Scientist: The target is a DUF2935 domain-containing protein from Tumebacillus, and the site lies mostly on its helices.

Target sequence: MHLSHYGSKVPLRLLDEVEFWKRQENEHTVVIQTLAPDLEPKYKEALSKWGEAFAQVDGLATRYLEVIVRSGDRISEHNKQCVLHLLDVSLHQSQLFIHFLHVLKNSSNAPSMSNPVVRIVLDHIRRESEYFIGAVEGVLVKK

Starting 72-residue minibinder: DEDDEEVIKFAKKLLERMDEWKEKIREKRDKRYDSGGDGEEVYKKLKEENRELQKFMRLFQIYLIIIAKMLN

A model of the two together, with the target as the first chain:
Amino acid sequence: MHLSHYGSKVPLRLLDEVEFWKRQENEHTVVIQTLAPDLEPKYKEALSKWGEAFAQVDGLATRYLEVIVRSGDRISEHNKQCVLHLLDVSLHQSQLFIHFLHVLKNSSNAPSMSNPVVRIVLDHIRRESEYFIGAVEGVLVKK
Amino acid sequence: DEDDEEVIKFAKKLLERMDEWKEKIREKRDKRYDSGGDGEEVYKKLKEENRELQKFMRLFQIYLIIIAKMLN
Repeated sequence: MHLSHYGSKVPLRLLDEVEFWKRQENEHTVVIQTLAPDLEPKYKEALSKWGEAFAQVDGLATRYLEVIVRSGDRISEHNKQCVLHLLDVSLHQSQLFIHFLHVLKNSSNAPSMSNPVVRIVLDHIRRESEYFIGAVEGVLVKK
Repeated sequence: DEDDEEVIKFAKKLLERMDEWKEKIREKRDKRYDSGGDGEEVYKKLKEENRELQKFMRLFQIYLIIIAKMLN
């Protein structure tokens, strides 16, 4: 996949999606722990590590956005490849998070995980990560 | 319990309102990309619109936490 096959604003559009949604996914890890403070330690530790990983991708997306804005149409081929790699990492990371949320919802024995509102919010959080994947794929299909 | 069912319905309705608001703000963002213009100005407007959406999503998240605690 080559960014040169897309319109000139597509890298900006893609990085904006990554920056916004990785920040949201990071905040979701905090929301989950606030809703279910009695989660088993292994799940709390995993959520903290997910949050750190999302923050790292968010930070890279912000930095690449600044590079692209400053470069205009003069972005180097190296930086184009960096953007593509970040995008691939970002999509794969969200897929893994979706699988983690499924495991958490079905395997945790924490009393909070029996709360139907907590379970509804977990489902919504999962669908938000699915939305991100769909939004990026939709941009790649369009010019 | 009927009270629990009403709390659950309210939580679902609140999430629907969150989604509606998110889509309205995202539509504004998409129109900005379509309108063209200077990349730096587009970037600044996107950041403003993203901040607005983040504020609303955080507010809804606070309400959802409160609602969850009503069942405990």

Colleague: The structures and the effects on binding are all computed predictions, not measurements. Each step changes the parent sequence, meaning the best binder so far.

Scientist: Binder Ile8, Ala11 and Leu15 touch target Pro116, Val117 and His124 respectively, while Leu71 spans target Asn115 to Val117. Do p.Ile8Met, p.Ala11His, p.Leu15Lys and p.Leu71Phe disrupt association?

Colleague: Yes, predicted association is badly disrupted. No reliable pose emerges, so contacts cannot explain why.

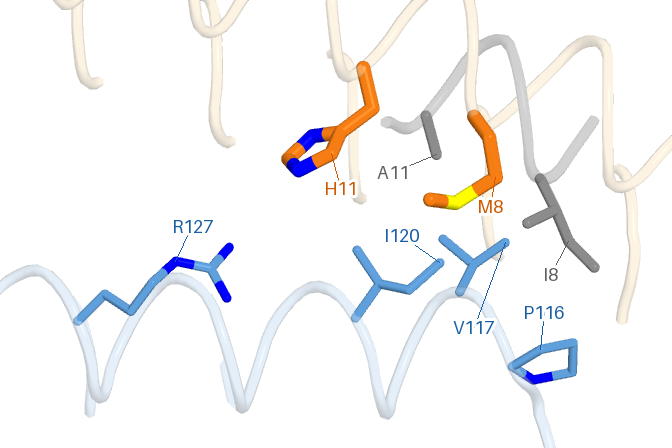
Changes p.Ile8Met and p.Ala11His near target Pro116 and Val117, with old side chains gray, new ones orange and target residues blue. These views use one predicted model apiece and draw its polar contacts as dashes; the text follows the consensus of the predictions, so the two can differ.

Scientist: Would p.Leu71Ile alone, against that same patch, strengthen the grip?

Colleague: No, modelled binding stays roughly level, so the parent sequence stands. Isoleucine seems to pack equivalently, though binder Asn72 loses its hydrogen bond to target Asn115.

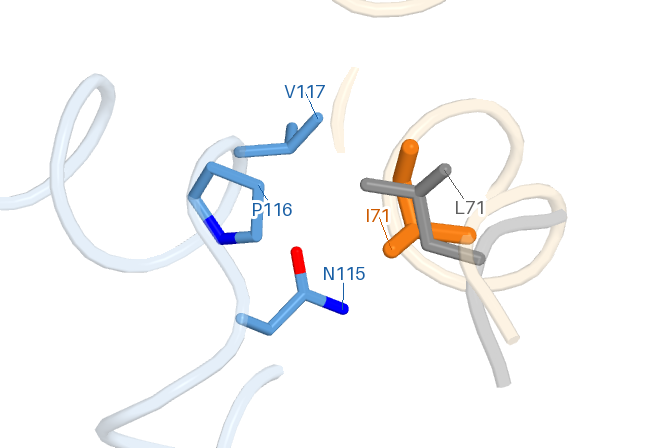
Change p.Leu71Ile beside target Asn115, Pro116 and Val117.

Scientist: In the binder's second helix, Leu53 and Met57 touch target Phe20, Arg58 pairs with target Glu27, and Ile65 meets target Thr34 and Leu35. How do p.Leu53Phe, p.Met57Ser, p.Arg58Lys and p.Ile65Leu change affinity?

Colleague: Predicted affinity falls sharply. Phe53 and Leu65 keep their partners and Ser57 hydrogen-bonds to target Glu27, but Lys58 disengages. Losing methionine's packing and arginine's salt bridge may both matter.

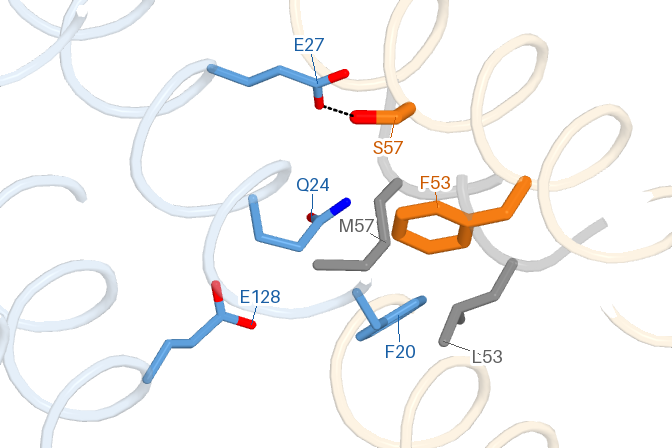
Changes p.Met57Ser and p.Leu53Phe near target Phe20, Gln24 and Glu27.

Scientist: Binder Asn50 hydrogen-bonds to target Asp16 and touches Phe20. Is p.Asn50Gln likely to hurt the interaction?

Colleague: Yes, it is predicted to hurt. Glutamine still touches Phe20 but loses the hydrogen bond, probably because its amide extends too far.

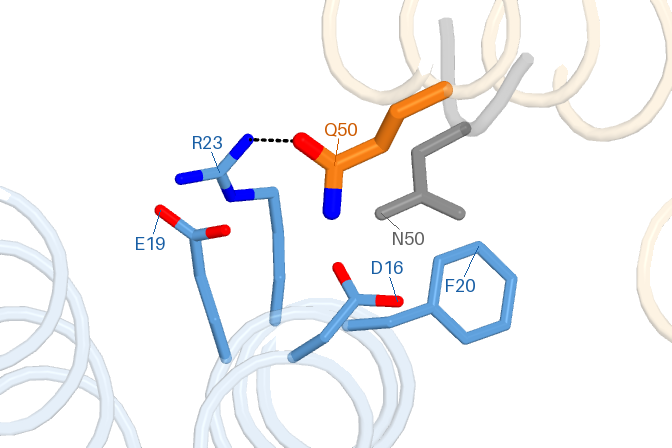
Change p.Asn50Gln near target Asp16 and Phe20.

Scientist: Binder Glu40 rests against target Val69, and Leu64 against target Val121. Do p.Glu40Gln and p.Leu64Ser reduce binding?

Colleague: Yes, computed binding drops greatly. Gln40 adds a hydrogen bond to Val69's backbone, but Ser64 leaves Val121. A small polar residue probably cannot replace leucine's hydrophobic contact.

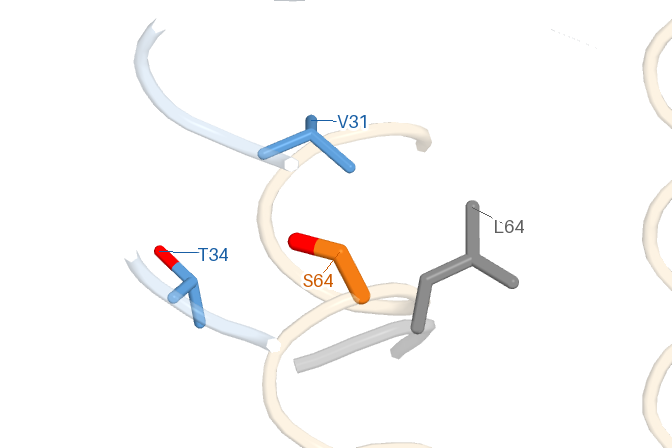
Change p.Leu64Ser near target Val31 and Thr34, with the old binder overlaid on the new pose.

Scientist: Binder Leu15 touches target His124, and Tyr43 covers target Leu65 and Val69. Do p.Leu15Asn and p.Tyr43His disrupt association?

Colleague: Yes, modelled association suffers. Both keep their partners, and Asn15 even hydrogen-bonds to His124. Hydrogen bonds lost elsewhere, to target Tyr131 and Asp16, may outweigh that.

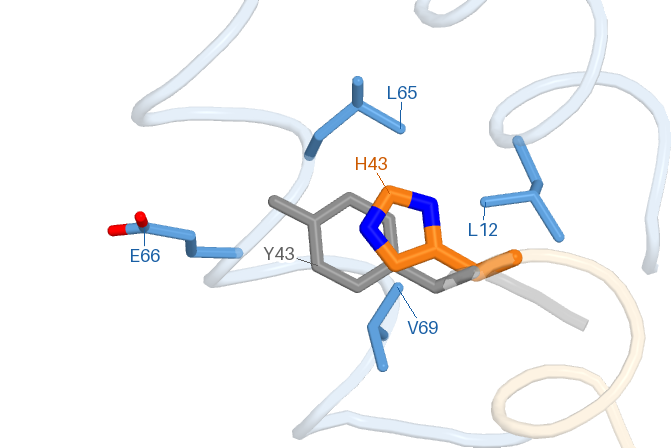
Change p.Tyr43His near target Leu12, Leu65 and Val69.

Scientist: Binder Asp19 sits near like-charged target Glu128. Tyr33 hydrogen-bonds to target Asp16, which binder Leu46 grazes, and Ile65 meets target Thr34 and Leu35. Would p.Asp19Glu, p.Tyr33Phe, p.Leu46Glu and p.Ile65Leu strengthen the grip?

Colleague: No, the predicted grip is much weaker. Glu19 pairs with target Arg127, but Phe33 cannot donate that hydrogen bond, and Glu46 presses a negative charge against Asp16. Repulsion is plausible, though no change is isolated.

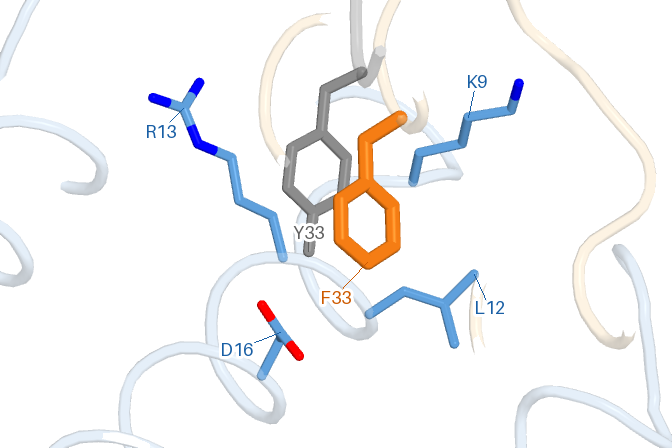
Change p.Tyr33Phe near target Leu12, Arg13 and Asp16.

Scientist: Binder Lys22 lies against target Trp21 and pairs with Glu128, while binder Gln54 touches target Phe20 and Arg23. How do p.Lys22Ser and p.Gln54Asn change affinity?

Colleague: They lower predicted affinity. Asn54 adds a hydrogen bond to target Gln24, but Ser22 has no stable partner, presumably lacking lysine's reach and charge.

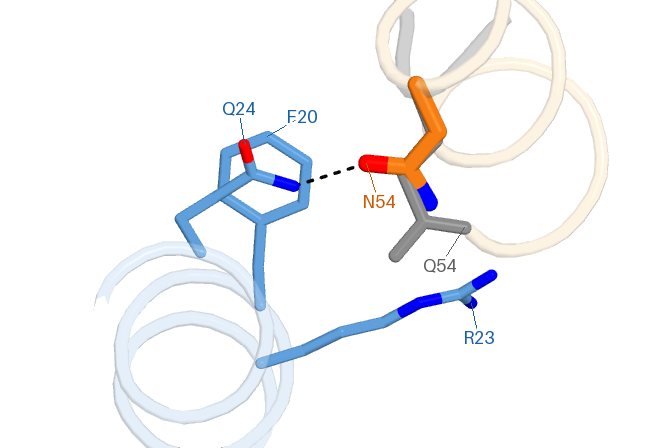
Change p.Gln54Asn near target Phe20, Arg23 and Gln24.

Scientist: At those same positions, are p.Lys22Gly and p.Gln54Leu likely to hurt?

Colleague: Yes, the modelled interaction weakens. Gly22 makes no lasting contact, and Leu54 retains only target Arg23. Both steps remove Lys22, suggesting it matters, but both also alter Gln54.

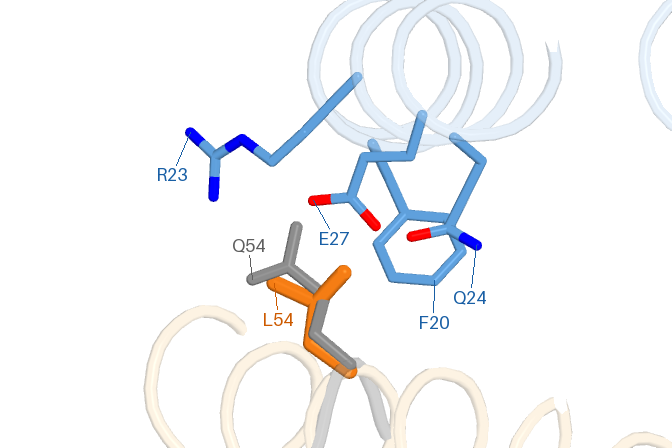
Change p.Gln54Leu near target Phe20 and Arg23.

Scientist: Binder Gln61 touches target Val31, while Ala68 sits against target Val117 and makes a backbone hydrogen bond with Asn115. Do p.Gln61Thr and p.Ala68Tyr reduce binding?

Colleague: Yes, predicted binding falls steeply. Thr61 keeps Val31 and Tyr68 reaches target Leu35, Ser112 and Val118, but binder Leu71 loses target Asn115 and Pro116. The bulky ring may crowd this end.

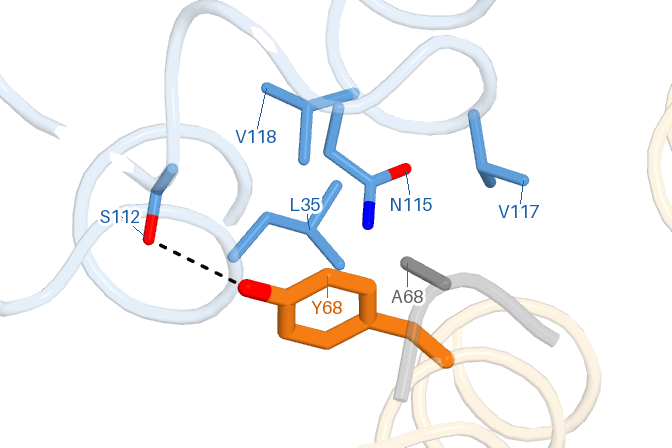
Change p.Ala68Tyr near target Leu35, Ser112, Asn115 and Val118.

Scientist: Binder Arg26, Asp30 and Lys47 form salt bridges with target Glu17, Arg13 and Glu19 respectively, and Asn50 bonds to target Asp16. Do p.Arg26His, p.Asp30Thr, p.Lys47Asp and p.Asn50Asp disrupt association?

Colleague: Yes, computed association weakens. His26 hydrogen-bonds to Glu17 and Asp50 pairs with target Arg23, apparently too little to replace the original bridges.

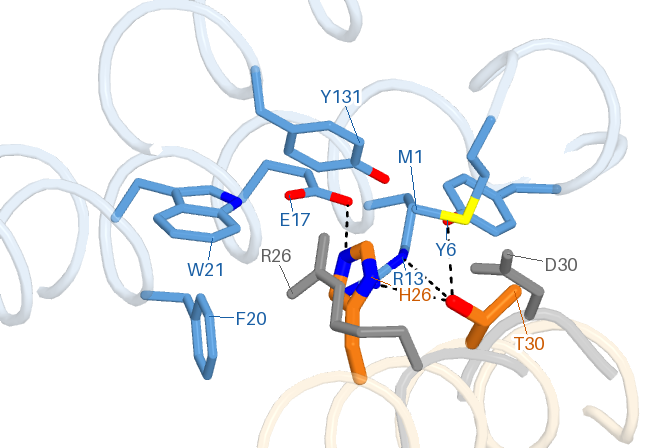
Changes p.Arg26His and p.Asp30Thr near target Arg13 and Glu17.

Scientist: Would p.Asn50Asp alone, where asparagine meets target Asp16 and Phe20, strengthen the grip?

Colleague: No, it weakens the predicted grip. Aspartate pairs with target Arg23 but loses the Asp16 bond and sits near negatively charged Glu19. Together with the glutamine result, this suggests a short, neutral hydrogen-bond donor fits here.

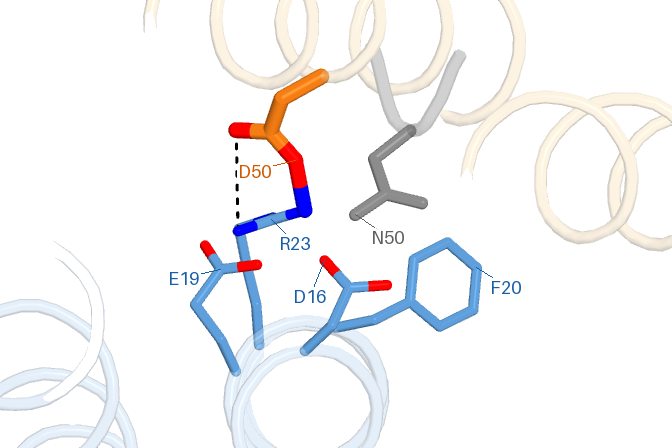
Change p.Asn50Asp near target Asp16, Glu19 and Arg23.

Scientist: Binder Gln61 touches target Val31. How does p.Gln61Tyr change affinity?

Colleague: It raises predicted affinity and enters the parent sequence. Tyrosine nestles against target His28, Val31, Val121 and Ile125 and hydrogen-bonds to His28 and Glu128. Its ring probably fills a partly hydrophobic hollow that glutamine and threonine leave open, while its hydroxyl satisfies polar neighbours.

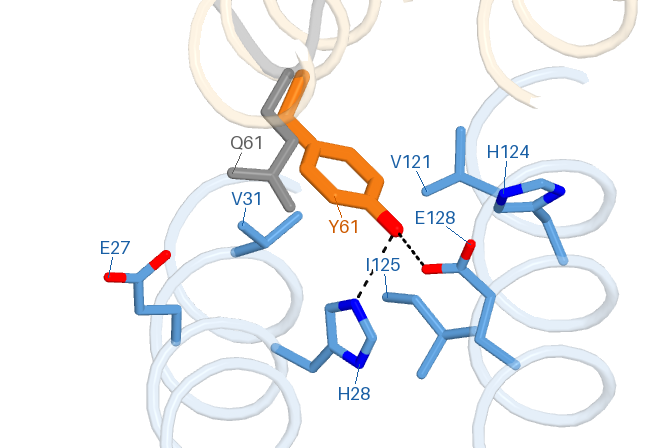
Change p.Gln61Tyr among target His28, Val31, Val121, Ile125 and Glu128.

Scientist: Binder Leu15 now touches target Ile120 and His124, and terminal Asn72 hydrogen-bonds to target Asn115. Are p.Leu15Ile and p.Asn72Arg likely to hurt?

Colleague: No, the predicted interaction is about the same, and neither is kept. Ile15 preserves the packing while Arg72 has no firm contact, so the terminal hydrogen bond seems dispensable.

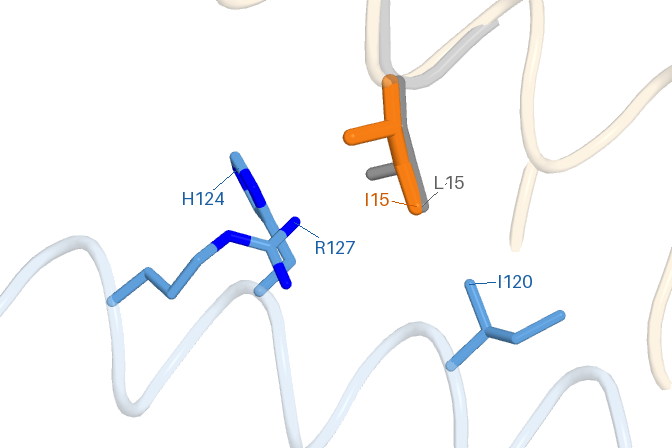
Change p.Leu15Ile near target Ile120 and His124.

Scientist: Binder Tyr33 now touches target Tyr6, Leu12 and Arg13, and Gly37, in the binder's loop, makes a backbone hydrogen bond with target Lys9. Do p.Tyr33Phe and p.Gly37Asp reduce binding?

Colleague: No, computed binding increases, and both are kept. Phe33 retains Leu12 and Arg13, Asp37 keeps the backbone bond, and binder Arg29 gains a salt bridge to target Glu17. Aspartate may suit the positive Lys9, and tyrosine's hydroxyl, no longer bonded to target Asp16, may be expendable. The earlier setback involving Phe33 could reflect its companion changes or the different parent sequence.

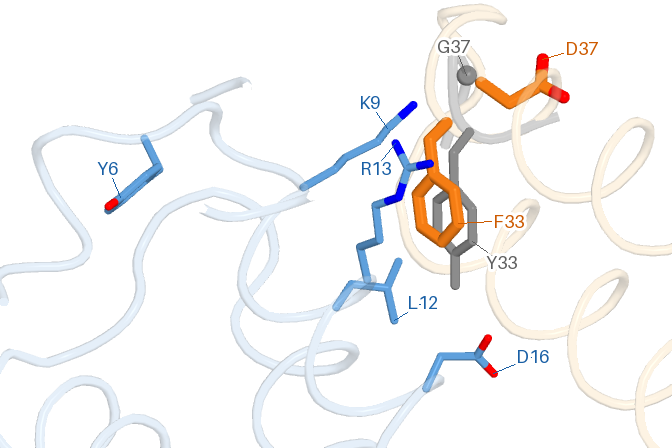
Changes p.Tyr33Phe and p.Gly37Asp near target Lys9, Leu12 and Arg13.

Scientist: Binder Arg26 engages target Glu17 and Tyr131, and Arg29 pairs with target Asp16 and Glu17 near like-charged Arg13. Binder Gly39 skims target Lys9, Leu12 and Val69, and Tyr43 covers target Leu12, Leu65 and Val69. Do p.Arg26Met, p.Arg29Lys, p.Gly39Leu and p.Tyr43Arg disrupt association?

Colleague: No, predicted association improves, and all join the parent sequence. Met26 lies against target Phe20, Trp21 and Tyr131, Lys29 keeps Asp16, and Leu39 meets target Lys9, Val69 and Gly72. Arg43 preserves tyrosine's packing and takes over target Glu19 from binder Lys47. Broader hydrophobic contact and less repulsion may both help, but the credit cannot be divided.

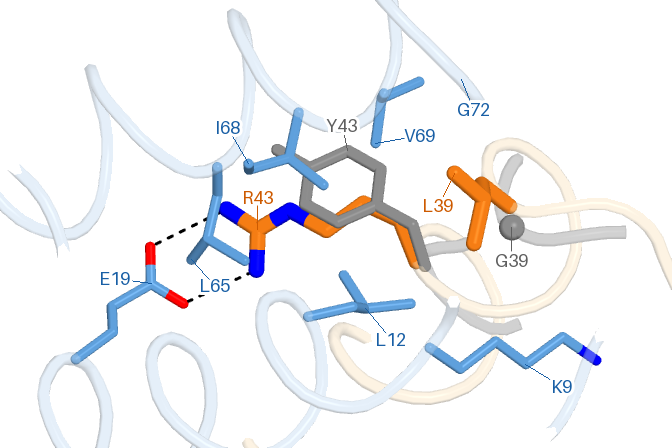
Changes p.Tyr43Arg and p.Gly39Leu near target Lys9, Glu19, Leu65 and Val69.

Scientist: Gly36, in the binder's loop, only brushes target Lys9. Would p.Gly36Ile strengthen the grip?

Colleague: No, modelled binding stays roughly where it was, so glycine remains. Ile36 gains a backbone hydrogen bond with Lys9 as binder Asp37 loses its own, apparently an even trade.

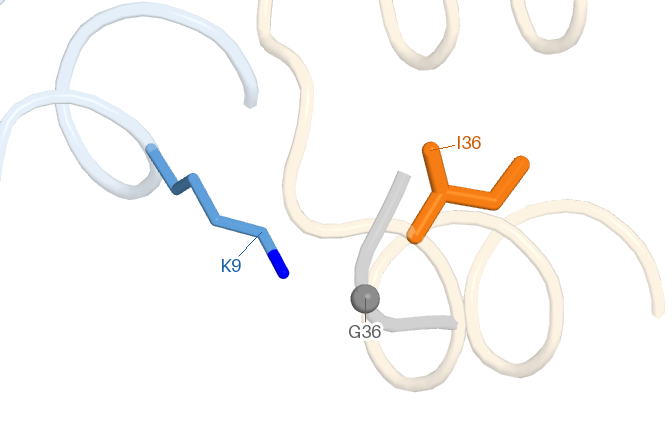
Change p.Gly36Ile beside target Lys9.

Scientist: Which design is best overall?

Colleague: The one carrying p.Arg26Met, p.Arg29Lys, p.Tyr33Phe, p.Gly37Asp, p.Gly39Leu, p.Tyr43Arg and p.Gln61Tyr. It is predicted to bind far better than the start, with a confidently modelled interface.

Final sequence: DEDDEEVIKFAKKLLERMDEWKEKIMEKKDKRFDSGDDLEEVRKKLKEENRELQKFMRLFYIYLIIIAKMLN

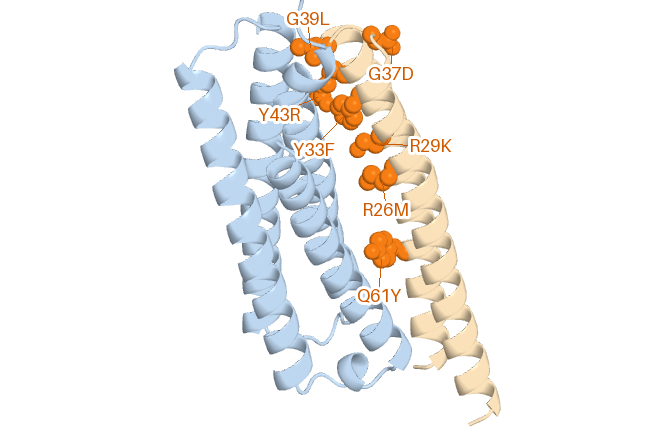
The final complex, with the target pale blue, the binder pale orange and side chains that differ from the start as orange spheres.

Scientist: What does this target want from a binder?

Colleague: The predictions most clearly favor tyrosine at binder position 61, combining ring packing with hydrogen bonds, and a short neutral amide at 50, facing target Asp16. From grouped changes, they favor hydrophobic side chains at binder positions 26, 33, 39, 57 and 64, and long positive ones at 22, 43 and 58, reaching target Glu128, Glu19 and Glu27. Leucine or isoleucine serves at 15 and 71.

They argue against lengthening binder Asn50 or making it acidic. Less certainly, they disfavor an acid at 46, a bulky ring at 68, and shrinking binder Lys22, Met57 or Leu64.